Student: The target is a bacterial TPR repeat-containing protein: MTSISDETHERITDLCAQGDSAAGDGDFEQALKHFKAALALIPEPTRDHQQNTWVRAAIGDMYFQLERFEDCREHFREAVHSPGGLGNPFIHLRLGQCALELGDEARAADELARAYMGGGEELFEGDDAKYLEFIQSRLKPPQDA

The starting design is a 63-residue minibinder: QTPQEILQAVKEAAAKGEAKFAKYIYNKLLFNIFFIEDPKEHEEAKRVFKEIAKIAKDKWPGQ

Predicted starting complex, target first:
Amino acid sequence: MTSISDETHERITDLCAQGDSAAGDGDFEQALKHFKAALALIPEPTRDHQQNTWVRAAIGDMYFQLERFEDCREHFREAVHSPGGLGNPFIHLRLGQCALELGDEARAADELARAYMGGGEELFEGDDAKYLEFIQSRLKPPQDA
Amino acid sequence: QTPQEILQAVKEAAAKGEAKFAKYIYNKLLFNIFFIEDPKEHEEAKRVFKEIAKIAKDKWPGQ
């Protein structure tokens, strides 16, 4: 039994659904309010709970859309150290994108390589082309290799 | 939501020109695919992911 009750889990899920709806409308600030309310329901230590993984990723993705890359990185760092986070190509994609935007090319290369190897080029669709171009230029061996 | 329901939602959003909504749903699928424990559901989600990626390529020109 986790320390999160079924009732609290349902409250978290409902708030996340409200955040998803706001995000789908493009209202990322409103989505953040809902996701942060969900985060507040996760008991300490938050890193013990899978809910921290997907709630933090949701918050981080809102900050990514708002181009607030330091805040984005903070929340995805929480997600990556929470259950199921390490090795999730989307989490590594966002960590790498934030690192690149913040000028940390070494971290960007490491994280984007993890994302690329786990999710392929398809993972990068829909975002600025610079991220895929960055990692392909550093990882792609000659075509005949 | 099942992978097929997600795919239908993306198709409907793309048809309405709701590119941000379609992209958000796509990102949610990408994140969640790695939590799917059932191998059959996992493979279906991967198939749906690839199908949505094709829609993304066609419908999400630089905005």

How does it sit on the target?

Tutor: The structures and every shift in binding come from computation, with no measurement to confirm them. On binder helix 2, Phe31 lies against target Thr53, Trp54, Ala57, Phe90 and Ile91, flanked by binder Leu30, Phe34 and Phe35. Binder Tyr24 and Lys28 engage target Asp20. From helix 3, Phe49, Ala53 and Lys57 meet the target's stretch from Glu122 to Glu125.

Student: What does the binder replacement p.Phe21Lys do?

Tutor: It ranks better and becomes the incumbent, the design that new candidates are built on and compared with. Both side chains touch target Gly24 from helix 2, so the contacts don't explain the gain. Lysine may suit the acidic surroundings, which include target Asp25.

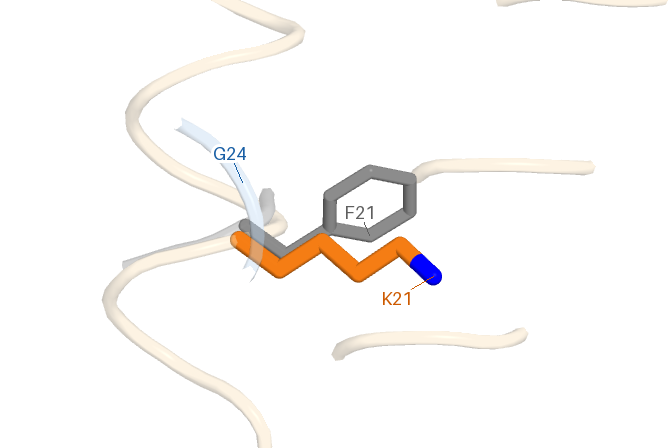
Binder p.Phe21Lys beside target Gly24, with the old side chain gray, the new one orange and the target blue. Each close-up shows one of several predicted models, with close polar atoms joined by dashes; the text counts only contacts that most of the models share.

Student: And p.Phe34Tyr?

Tutor: It ranks about the same, so Phe34 stays. Either ring rests against target Asn88 and Pro89, and the added hydroxyl brings no new contact.

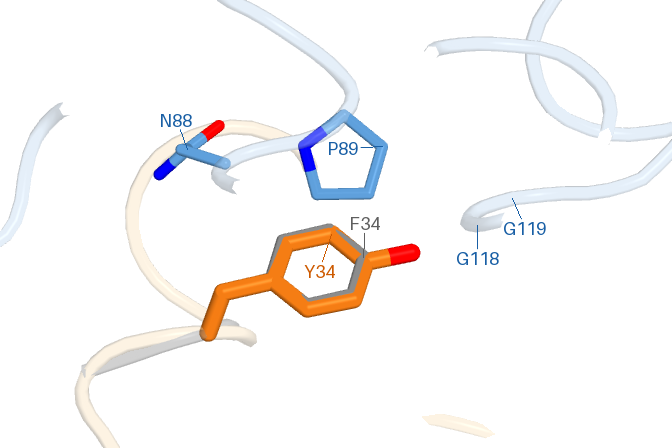
Binder p.Phe34Tyr with target Asn88, Pro89, Gly118 and Gly119.

Student: How does p.Tyr26Phe fare?

Tutor: This candidate is a better predicted binder and takes over. The helix 2 ring gives up its hydrogen bond to the backbone of target Glu122 but stays against Glu125, while binder Lys23 gains contact with target Gly126. Perhaps the hydroxyl's bond does not repay the cost of shedding water.

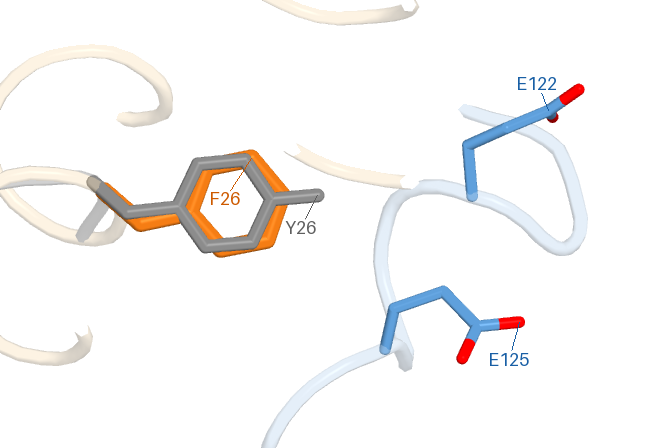
Binder p.Tyr26Phe near target Glu122 and Glu125.

Student: What about p.Ala56Leu, on helix 3?

Tutor: It is predicted to boost binding greatly, and is kept. Alanine hardly reaches target Glu125, whereas leucine settles against it, probably covering the nonpolar part of that side chain. Binder Phe26 also gains target Gly126. The candidate advances even though binder Lys23 loses its salt bridge to target Asp127, and binder Phe34 loses target Asn88.

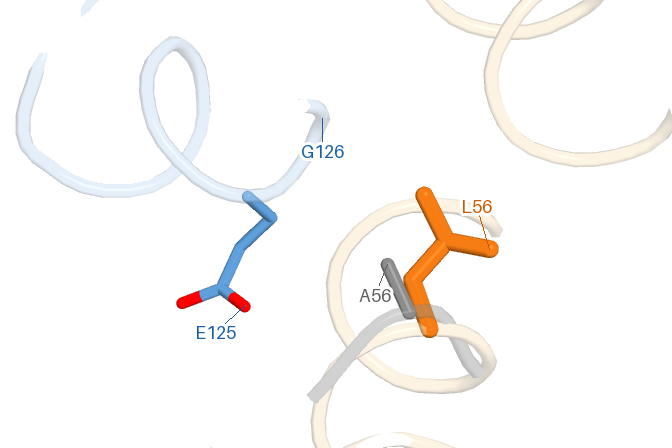
Binder p.Ala56Leu beside target Glu125 and Gly126.

Student: What happens with p.Phe26His?

Tutor: The ranking hardly moves, and Phe26 remains. Histidine trades packing against target Leu123, Glu125 and Gly126 for a hydrogen bond to the Glu122 backbone. Binder Lys21 and Lys23 also gain salt bridges to target Asp25 and Asp127, so polar gains may offset the lost packing.

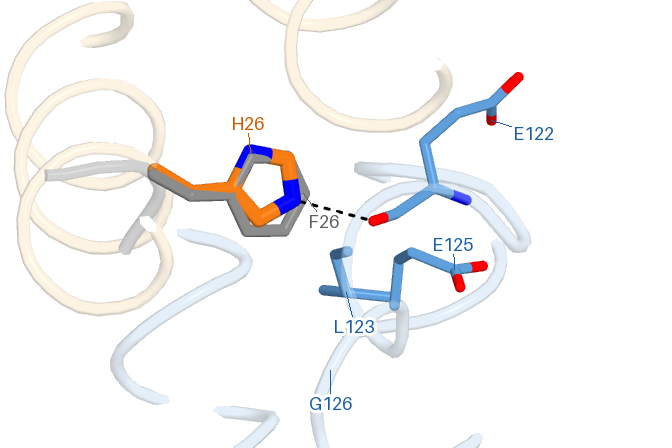
Binder p.Phe26His among target Glu122, Leu123, Glu125 and Gly126.

Student: And p.Leu56Thr?

Tutor: It is a far poorer predicted binder, so leucine stays. The shorter, more polar threonine only grazes target Glu125. Binder Phe26 also loses target Glu125 and Gly126, and binder Phe49 loses target Leu123. Together with alanine's showing, this suggests that position 56 needs nonpolar reach.

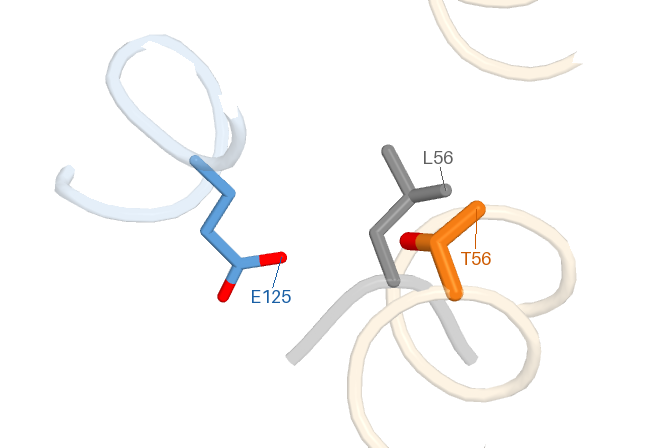
Binder p.Leu56Thr next to target Glu125.

Student: Where does p.Lys57Arg rank?

Tutor: About level with the incumbent, which keeps Lys57. Both side chains lie along target Glu125, and arginine adds a salt bridge to it. Competition from water may leave that pairing with little net value.

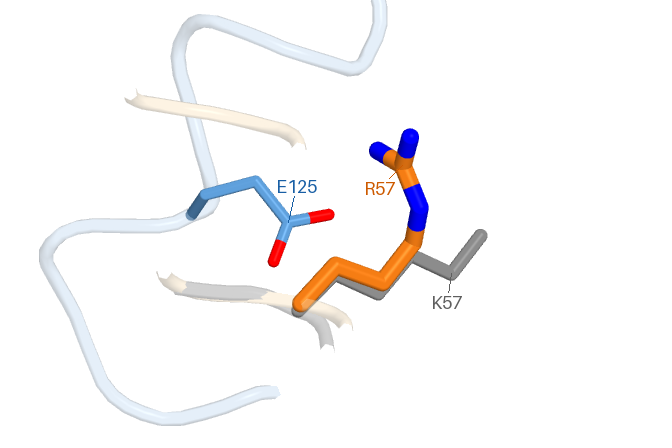
Binder p.Lys57Arg with target Glu125.

Student: Back on helix 2, what does p.Tyr24Asn do?

Tutor: It ranks far worse and is dropped. Tyrosine hydrogen-bonds to target Asp20 and fits against Asp20, Ala23, Gly24 and Met62. Asparagine loses the bond and Met62, and merely brushes the others. It can form hydrogen bonds but appears too short to replace the ring here.

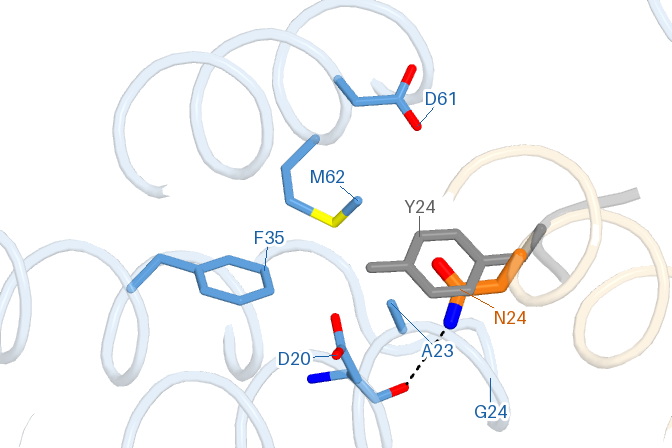
Binder p.Tyr24Asn facing target Asp20, Ala23, Gly24 and Met62.

Student: What does p.Phe34Tyr give on the present incumbent?

Tutor: Again predicted binding is essentially unchanged, and the replacement is not kept. Tyrosine retains target Pro89, adds Asn88 and hydrogen-bonds to the Gly118 backbone. Meanwhile binder Leu56 loses target Glu125, which may cancel those gains.

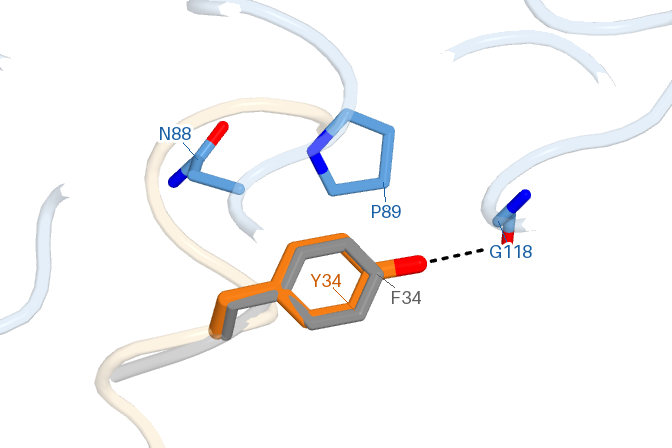
Binder p.Phe34Tyr beside target Asn88, Pro89 and Gly118.

Student: How about p.Lys50Met?

Tutor: It is a comparable predicted binder, so Lys50 stays on helix 3. Methionine leans on target Glu122, which lysine scarcely meets, and binder Lys21 and Lys23 gain salt bridges. However, binder Phe26 loses target Gly126 and binder Leu56 loses target Glu125. The exchange seems roughly even.

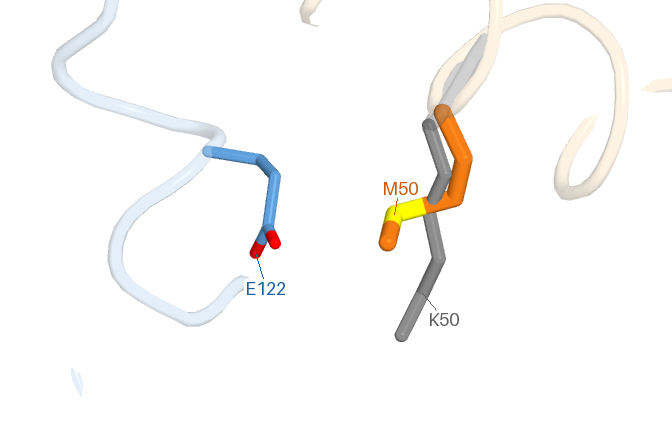
Binder p.Lys50Met near target Glu122.

Student: What comes of p.Tyr24Gly + p.Gln63His?

Tutor: The pair is predicted to diminish binding, and neither is carried forward. Glycine keeps none of tyrosine's contacts and tends to destabilize helices. At the binder's tail, Gln63 only skims target Glu125, Asp127 and Asp128, and histidine makes no lasting contact. The missing ring is the likelier cause, though this candidate cannot separate the replacements.

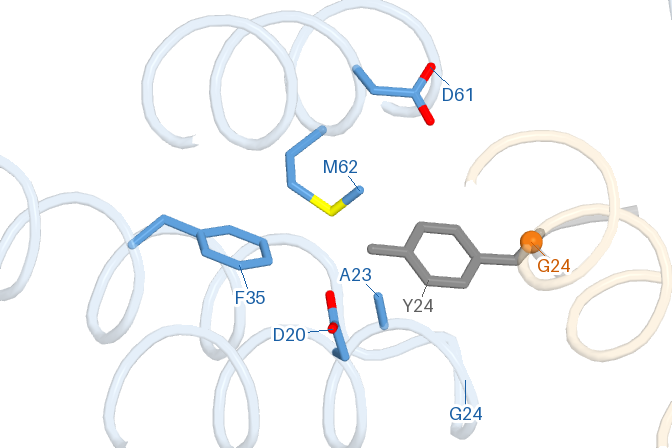
Binder p.Tyr24Gly with target Asp20, Ala23, Gly24 and Met62.

Student: And p.Phe31Val + p.Lys57Tyr?

Tutor: That candidate ranks far worse, and the incumbent stands. Valine keeps target Trp54, Ala57 and Phe90, plus its backbone hydrogen bond to Asn88, but loses packing with Thr53, Asn88 and Ile91. Binder Tyr57 still touches target Glu125, without lysine's positive charge. An underfilled pocket, the lost charge or both could be responsible.

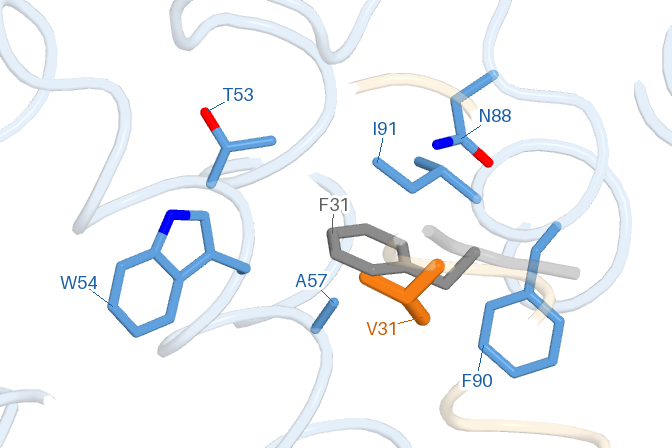
Binder p.Phe31Val among target Thr53, Trp54, Ala57, Asn88, Phe90 and Ile91.

Student: What does p.Tyr24His do?

Tutor: Predicted binding holds about steady, and Tyr24 is retained. Histidine preserves the hydrogen bond to target Asp20 and the packing with Asp20 and Ala23, though not with Gly24 or Met62. Set beside asparagine, it suggests that a ring able to bond to target Asp20 is what counts.

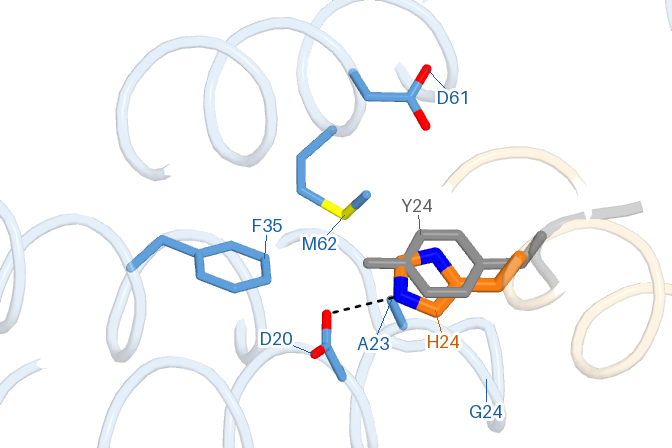
Binder p.Tyr24His beside target Asp20, Ala23, Gly24 and Met62.

Student: How does p.Phe31Gln compare?

Tutor: It is a poorer predicted binder and is set aside. Glutamine hydrogen-bonds to target Asp61, but of the ring's packing partners only target Phe90 remains. A polar bond apparently cannot make up for filling this largely nonpolar pocket.

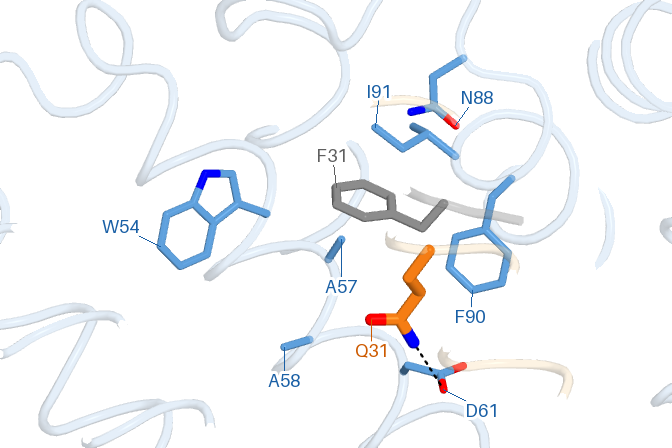
Binder p.Phe31Gln with target Trp54, Ala57, Asp61, Asn88, Phe90 and Ile91.

Student: What about p.Ala53Thr?

Tutor: It is predicted to diminish binding sharply, so Ala53 stays. Both residues touch target Glu122 and Glu125, and the contacts leave the drop unexplained. Branched threonine may crowd a tight spot or suit helix 3 less well than alanine.

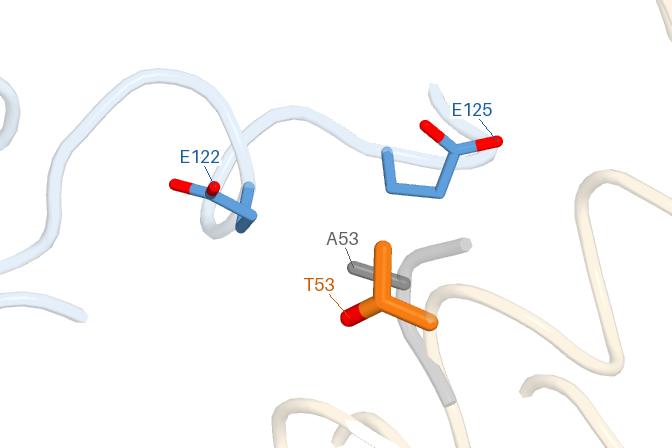
Binder p.Ala53Thr next to target Glu122 and Glu125.

Student: And p.Lys20Val + p.Phe34Pro?

Tutor: Together they rank better and give the new incumbent. On helix 2, Lys20 has no stable target contact, whereas valine makes a nonpolar one with target Phe28. Proline gives up the ring's packing against target Pro89, only skirting it and Asn88. Binder Lys21 gains a salt bridge to target Asp25. Valine's contact is a plausible contributor, but neither replacement appears alone, so the credit belongs to the pair.

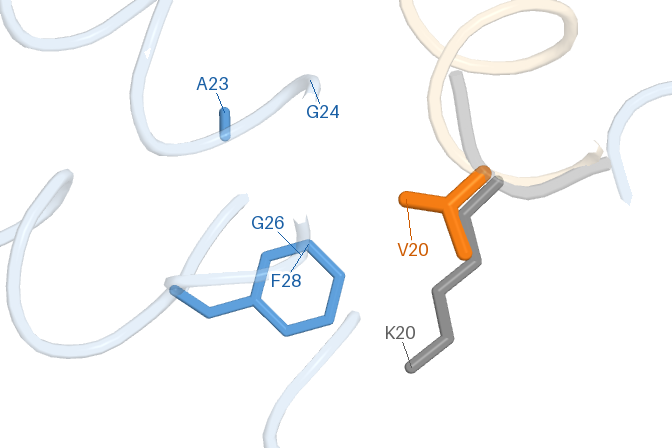
Binder p.Lys20Val near target Ala23, Gly24, Gly26 and Phe28.

Student: What does p.Lys57Arg do in this background?

Tutor: It ranks about the same, and lysine stays. As before, arginine keeps the contact with target Glu125 and adds a salt bridge, so an extra charge pair need not improve a prediction.

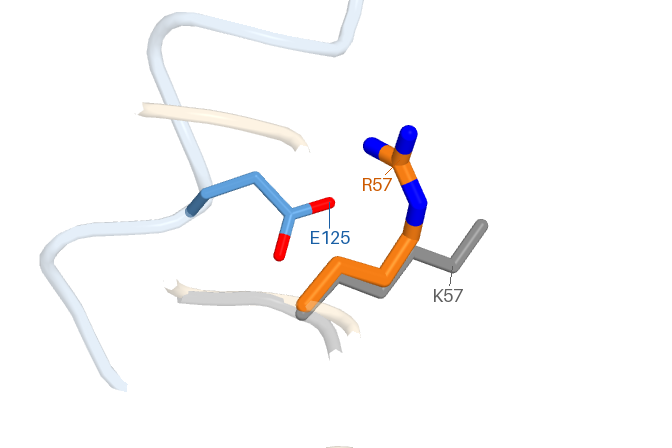
Binder p.Lys57Arg alongside target Glu125.

Student: Which design is best overall?

Tutor: The one carrying p.Lys20Val + p.Phe21Lys + p.Tyr26Phe + p.Phe34Pro + p.Ala56Leu. It is a far better predicted binder than the start, with a confidently modelled interface. Its sequence is: QTPQEILQAVKEAAAKGEAVKAKYIFNKLLFNIPFIEDPKEHEEAKRVFKEIAKILKDKWPGQ

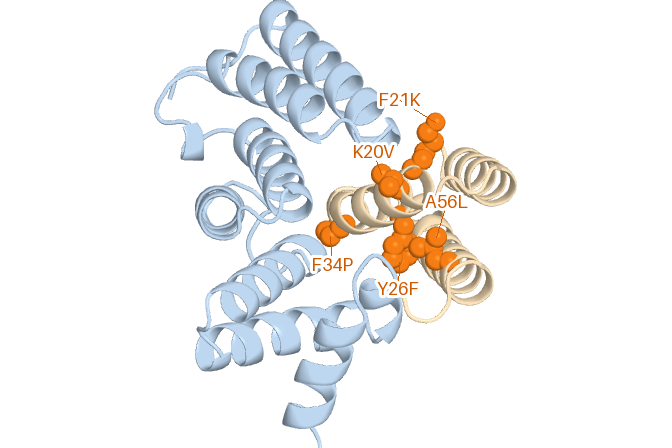
The whole final complex, with the target pale blue, the binder pale orange and side chains that differ from the start as orange spheres.

Student: So what does this target want from a binder?

Tutor: On binder helix 2, the predictions favor a large nonpolar ring at position 31, filling the pocket around target Trp54, Phe90 and Ile91, and a hydrogen-bonding ring at 24, tyrosine or histidine, facing target Asp20. At 26, phenylalanine is preferred to tyrosine, with histidine about as good as phenylalanine. Lysine suits 21, near target Asp25, and valine at 20 with proline at 34 is favored as a pair.

On helix 3, they favor a small alanine at 53 and a longer nonpolar leucine at 56, both against target Glu125. Lysine and arginine serve equally at 57.

They disfavor threonine at 53 or 56, and giving up the ring at 24 or 31. Extra hydrogen bonds or salt bridges from positions 34 and 57 bring no clear predicted gain, so side-chain fit appears to matter more here than added polar contacts.